The binder covers a largely helical surface of a MarR-family DNA-binding transcriptional regulator from Paenibacillaceae, where hydrophobic side chains lie among acidic and basic ones and a few loop residues. The binder is a nanobody, numbered sequentially rather than by an antibody scheme. Every structure here is predicted, and each effect reflects a computed assessment of the interface rather than a measurement.

Target sequence: MKKPSIGKMLSYVHRINQKELAGILKPFDIGGGGHHSYLKAILSNPGLNQDQLTNEVKFDKATTTRCVKQLEEAGYVYRSVDARDRRSYLLYPTQKAKDFEPVLKRILDEFSLQMTNCLSESDKQQFADLLKKIYDSKQG

Starting nanobody, the first parent sequence: QLQLVESGGGLVQAGGSLRLSCTASGSIGQAGWFRQGPGKEREFVAVIGSSGGRTYYVDSVKGRFTISRDNAKNTLYLQMNSLKSEDTAVYYCAADSPRNKGITYWGKGTRVTVSS

Structure prediction before any mutation:
């Protein structure tokens, strides 16, 4: 069988990981497609507005709006009027989200181990280093 | 309005076992056990998803504690084995409701004391 390109392999692995993680998070009312990244960003940086959150997570504004609404409905996030701009909202984690944060960390840590359990520790480190080089080149 | 009532706490020697129960007045969604030791902040112990099957534990209890649920009885359980003195705490049941997922309901707690 011919070896698929790096691009095809990355796309395939990403799609499989997204599907698996969505199934893992569904019982906790966290949607697929990166919703956990928004929750993590809000937990780490309470008081972001939606533009700041979009820039932090690097999805589009429409995705941010849908994810924040769903996180609000699930009880993880609330919004507050920005005292400096009353047409803008700041986003905060609820107490439910704060209590859930160590659970989310456990879920994501176990998922990360599963993703790379076919690799030796040295191969994991090399892969992480190479992936970081690519990642850093796109932050600019 | 969901009400949660814990039971099964008590005094036990180190190495012993206890089974905690939490009975809800109605259907429960995602649920878990939290604990607060003397002079400590409340910490997550174990959680179980709304459909069951997916469970997660704090590292200090993994392998010793098992969370489970019986949805027909609206009851959440925590089986605690190989208890240690650091497990001494008030244990709280927490859950949301399928009808109101934005609110976490808490029980009043049940005391577990592990003597050396």
């Amino acid at each position: 069988m011919k070896k698929p390109s790096i691009g095809k392999m990355l796309s395939y692995v990403h799609r499989i990981n997204q599907k698996e993680l969505a199934g893992i998070l569904k019982p906790f009312d966290i949607g697929g497609g990166g919703h956990h990244s928004y929750l993590k960003a809000i937990l780490s940086n309470p008081g972001l507005n939606q533009d700041q959150l979009t820039n932090e997570v690097k999805f589009d504004k429409a995705t941010t709006t849908r994810c924040v609404k769903q996180l609000e409905e699930a009880g993880y996030v609330y919004r507050s009027v920005d005292a400096r701009d009353r047409r803008s909202y700041l986003l905060y984690p609820t107490q439910k989200a704060k209590d859930f944060e160590p659970v989310l960390k456990r879920i994501l840590d176990e998922f990360s181990l599963q993703m790379t359990n076919c690799l030796s520790e040295s191969d994991k480190q090399q892969f992480a280093d190479l992936l970081k080089k690519i990642y850093d080149s796109k932050q600019g | 309005q969901l009400q949660l009532v814990e039971s099964g706490g008590g005094l036990v020697q180190a190495g012993g076992s206890l089974r905690l129960s939490c009975t809800a007045s109605g259907s429960i969604g995602q649920a878990g056990w939290f604990r607060q030791g003397p002079g400590k902040e409340r910490e997550f112990v174990a959680v179980i998803g709304s459909s069951g099957g997916r469970t997660y534990y704090v590292d200090s209890v993994k392998g010793r504690f098992t969370i489970s649920r019986d949805n027909a009885k609206n009851t959440l359980y925590l089986q605690m084995n190989s208890l240690k003195s650091e497990d001494t705490a008030v244990y709280y049941c927490a859950a949301d409701s399928p009808r109101n997922k934005g609110i976490t309901y808490w029980g009043k707690g049940t005391r577990v004391t592990v003597s050396s």

## Step 1: Gln30Gly

Q: What does Gln30Gly do in the binder's first variable loop, CDR1?

A: It is computed to be unfavorable. Gln30 hydrogen-bonds to target Tyr76, whereas the glycine variant has no reliably predicted binding mode. Removing the side chain may leave a gap and loosen the loop.

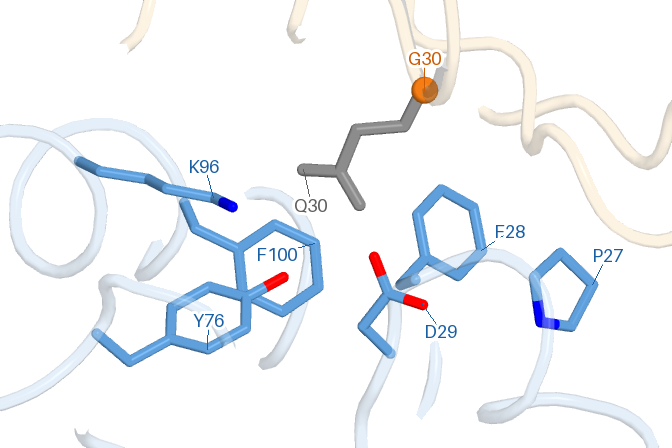
Gln30Gly overlaid on the parent pose, with the old residue gray, the new one orange, and target residues including Phe28 and Tyr76 blue. Here and below, any dashes link polar atoms that lie close in one sampled model; the text follows the consensus of the predictions, so the two can differ.

## Step 2: Gln30Ser

Q: How does Gln30Ser, with its small polar side chain, compare with the parent sequence?

A: It comes out behind in the prediction. The complex is again uncertain. Serine can form hydrogen bonds, but may fill too little of the space beside target Tyr76.

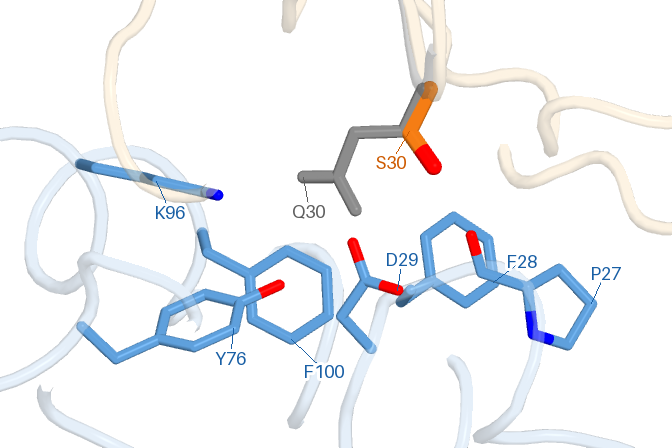
Gln30Ser overlaid on the parent pose near target Phe28 and Tyr76.

## Step 3: Lys101Ile

Q: What follows from Lys101Ile in the binder's CDR3?

A: The predicted effect is negative. Lys101 lies against target Asp29 and forms a salt bridge with it, while its backbone hydrogen-bonds to target Lys96. The variant cannot be placed reliably, perhaps because isoleucine offers the aspartate no positive charge.

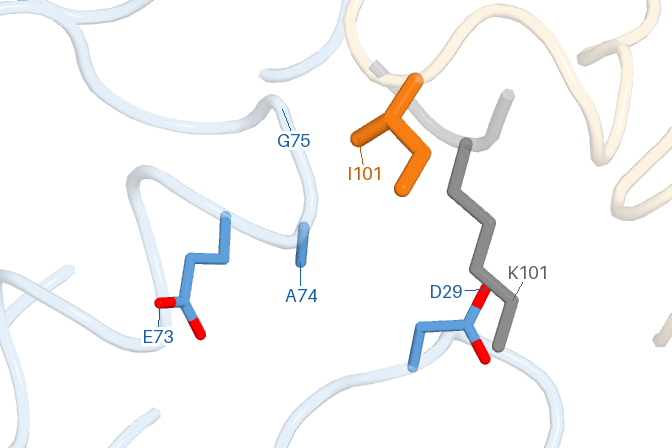
Lys101Ile with target Asp29, Glu73, Ala74 and Gly75.

## Step 4: Asp96Lys

Q: Asp96Lys reverses a charge near the start of the binder's CDR3. How does it fare?

A: The variant is expected to be a weaker binder. Binder Asp96 forms a salt bridge with target Lys96 but also sits near the like-charged target Asp29. The variant's contacts are uncertain, though the result suggests that the bridge outweighs the repulsion.

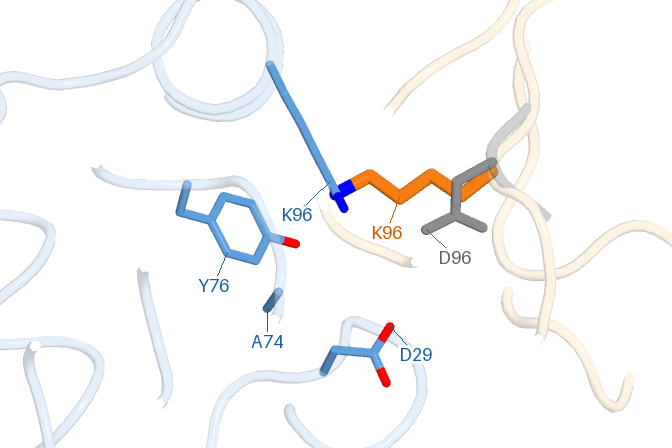
Asp96Lys overlaid on the parent pose near target Asp29 and Lys96.

## Step 5: Tyr56Trp

Q: What is the effect of Tyr56Trp at the edge of the binder's CDR2?

A: It is predicted to be deleterious. Tyr56 nestles against target Phe28, Arg106, Ile107 and Glu110. Tryptophan yields no dependable complex, so its larger ring system may fit this spot poorly.

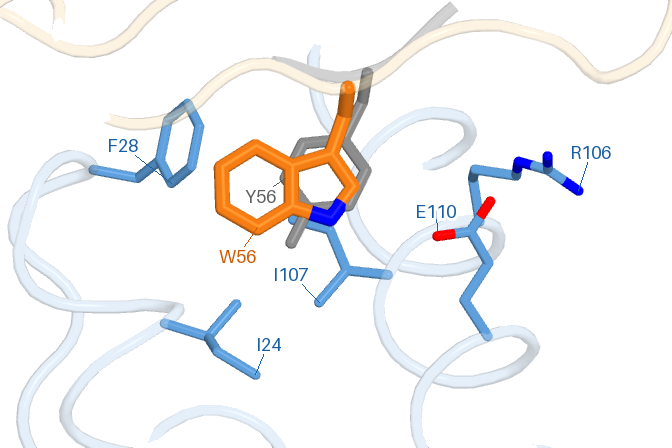
Tyr56Trp among target Ile24, Phe28, Arg106, Ile107 and Glu110.

## Step 6: Arg54Trp

Q: How does the binder respond to Arg54Trp within CDR2?

A: This mutation is computed to be unfavorable. Arg54 rests on target Ile24 and Pro27, while the variant's placement is unresolved. Although those partners are nonpolar, a broad, rigid ring may be harder to accommodate than a flexible chain.

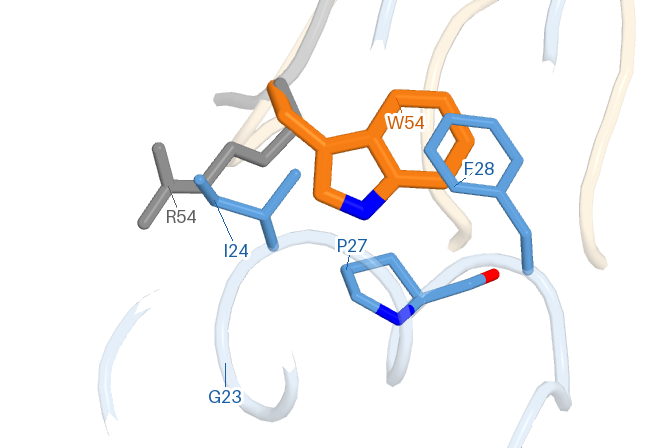
Arg54Trp overlaid on the parent pose near target Ile24 and Pro27.

## Step 7: Tyr56Asp

Q: What happens when Tyr56Asp trades a binder ring for a short acid?

A: The variant falls behind in the prediction. No convincing arrangement emerges. Aspartate probably cannot cover target Phe28 and Ile107 as tyrosine does, and it may repel target Glu110.

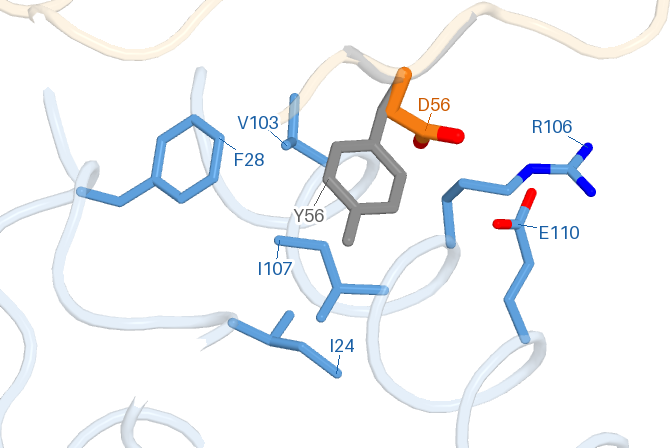
Tyr56Asp overlaid on the parent pose near target Phe28, Ile107 and Glu110.

## Step 8: Thr104Leu

Q: What does Thr104Leu do toward the end of the binder's CDR3?

A: It is predicted to be beneficial and joins the parent sequence. Threonine only grazes target Lys96, whereas leucine lies against both Lys96 and Asp99. Even charged residues have nonpolar carbons, which the longer leucine plausibly covers better. Elsewhere, binder Phe44 gains contact with target Arg106, and binder Phe34 loses contact with Asp99.

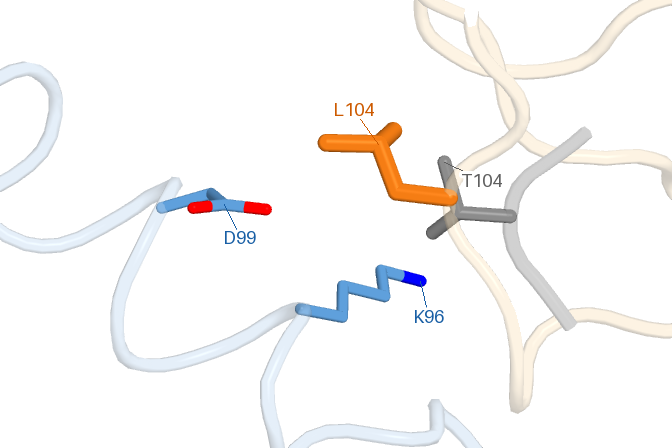
Thr104Leu beside target Lys96 and Asp99.

## Step 9: Gly102Ser

Q: Gly102Ser adds a small side chain to the same binder loop. What is the result?

A: The predicted effect is positive, and the mutation is kept. Glycine brushes target Gly75 and Lys96, and serine adds only a faint contact with target Thr94. These contacts do not explain the gain, although serine might restrict the loop's flexibility.

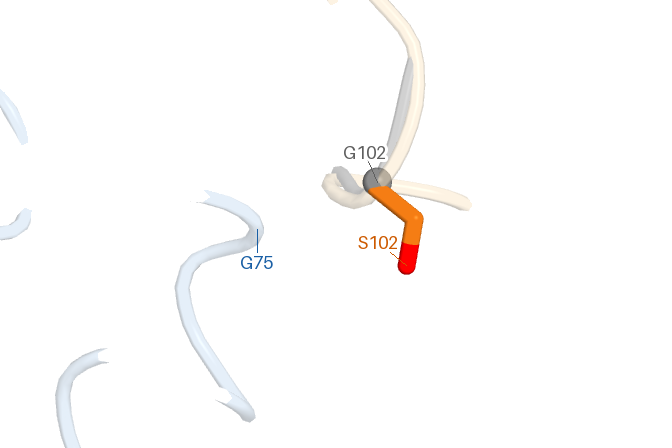
Gly102Ser beside target Gly75.

## Step 10: Tyr56Asp

Q: How does Tyr56Asp fare now that the parent sequence carries Thr104Leu+Gly102Ser?

A: It is computed to be strongly unfavorable. Tyrosine's contacts with target Phe28, Arg106, Ile107 and Glu110 give way to an uncertain complex. The CDR3 mutations apparently cannot make up for the missing ring.

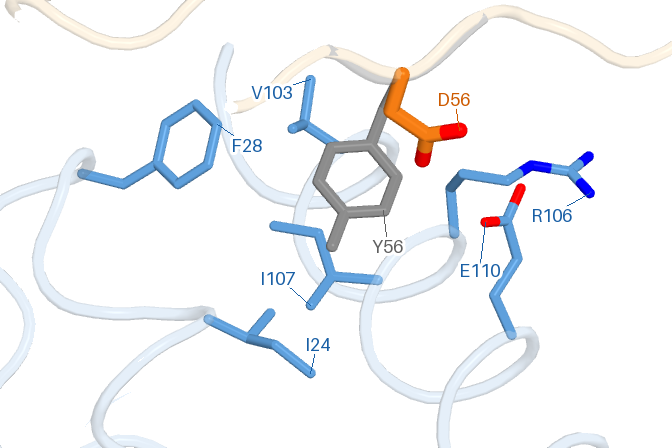
Tyr56Asp overlaid on the parent pose near target Phe28, Arg106 and Ile107.

## Step 11: Gln30Val

Q: What comes of Gln30Val, which puts a branched, nonpolar residue in the binder's CDR1?

A: It is predicted to be about neutral, and Gln30 stays. In the current parent, glutamine touches target Phe28 and hydrogen-bonds to its backbone and to target Tyr76. Valine retains only the packing against Phe28. Filling this space may therefore matter more than the hydrogen bonds, though glycine and serine are compared with a different parent.

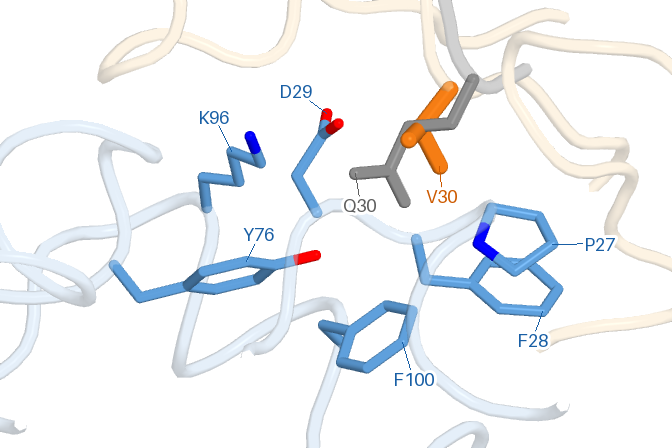
Gln30Val with target Phe28, Tyr76 and Phe100.

## Step 12: Lys101Asp

Q: What does the charge reversal Lys101Asp do to the binder?

A: The variant is expected to be a much weaker binder. It has no trustworthy docked position. An acid replacing the salt-bridge partner of target Asp29 probably turns attraction into repulsion.

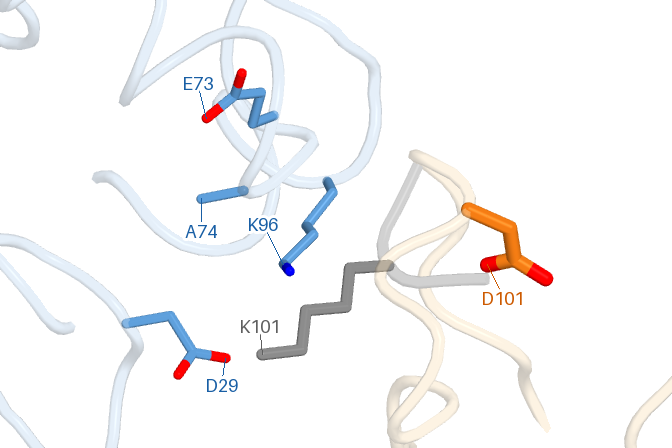
Lys101Asp near target Asp29, Glu73 and Lys96.

## Step 13: Lys101Tyr

Q: And what about an aromatic residue at that binder position, Lys101Tyr?

A: It comes out far behind in the prediction. Its contacts cannot be assigned with confidence. Like isoleucine and aspartate, tyrosine cannot form a salt bridge with target Asp29, which points to the lost positive charge as a shared cause.

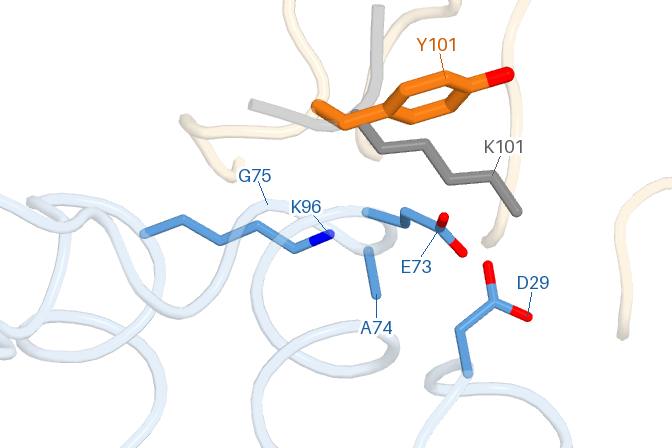
Lys101Tyr near target Asp29, Glu73 and Gly75.

## Step 14: Asp96Tyr

Q: How does Asp96Tyr, which replaces a binder acid with an uncharged ring, compare?

A: The predicted effect is strongly negative, and the binding mode is left undefined. Tyrosine would ease repulsion from target Asp29, but would add bulk and forfeit the salt bridge to target Lys96. Together with Asp96Lys, this suggests that a short acid suits the site.

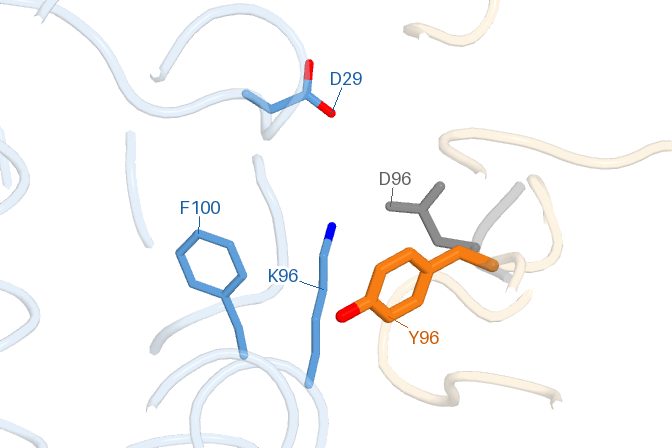
Asp96Tyr with target Asp29, Lys96 and Phe100.

## Step 15: Arg54Ser

Q: What happens when Arg54Ser shortens a side chain in the binder's CDR2?

A: The variant is expected to be a stronger binder, and the mutation is retained. Arginine contacts target Ile24, Pro27 and Phe28 in the parent, whereas serine sits against target Lys26 and Pro27.

The wider interface also shifts. Binder Gln30 gains hydrogen bonds to target Lys96 and the Pro27 backbone, plus contact with target Phe100. Binder Arg42 loses its salt bridge to target Asp99, and binder Phe44 leaves target Pro102 and Arg106. A small residue may let the nanobody settle in a way that arginine and tryptophan do not.

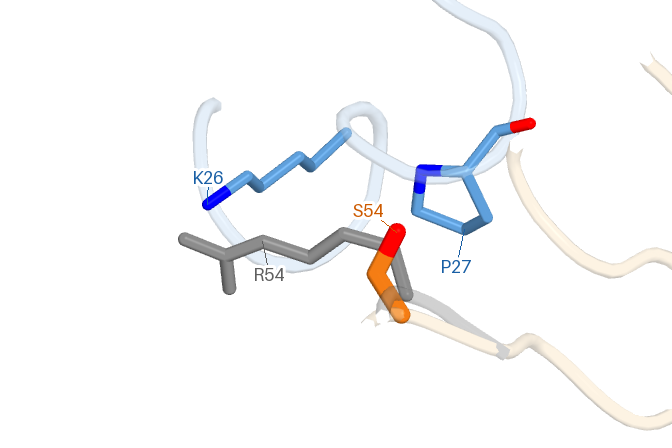
Arg54Ser beside target Lys26 and Pro27, with the previous binder overlaid on the new pose.

## What the target asks of a binder

The best design overall is Arg54Ser+Gly102Ser+Thr104Leu, which comes out far ahead of the start and has a confidently predicted interface.

Final sequence: QLQLVESGGGLVQAGGSLRLSCTASGSIGQAGWFRQGPGKEREFVAVIGSSGGSTYYVDSVKGRFTISRDNAKNTLYLQMNSLKSEDTAVYYCAADSPRNKSILYWGKGTRVTVSS

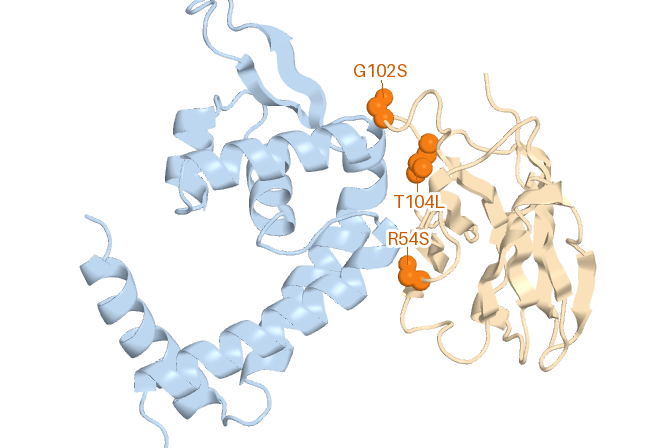
The whole final complex, with the target pale blue, the binder pale orange and the mutated side chains as orange spheres.

The predictions favor a binder that covers the hydrophobic patch around target Phe28, Phe100, Val103 and Ile107. Binder Phe34, Phe44, Val47 and Tyr56 do this in the final model, although only position 56 is varied here, with tyrosine preferred. Nearby, binder position 30 appears to need some bulk, from glutamine or valine, while position 54 does best with a small serine.

In CDR3, the predictions favor residues gathered around target Lys96: an acid at binder position 96 for the salt bridge, leucine at 104 for packing, and serine at 102, which makes a backbone hydrogen bond in the final model. Lysine is preferred at binder position 101, but its salt bridge to target Asp29 is absent from that model, so the charge explanation remains tentative.

The binder changes to avoid, by these predictions, are very small residues at 30, tryptophan at 54 or 56, an acid at 56, and loss or reversal of the charges at 96 and 101.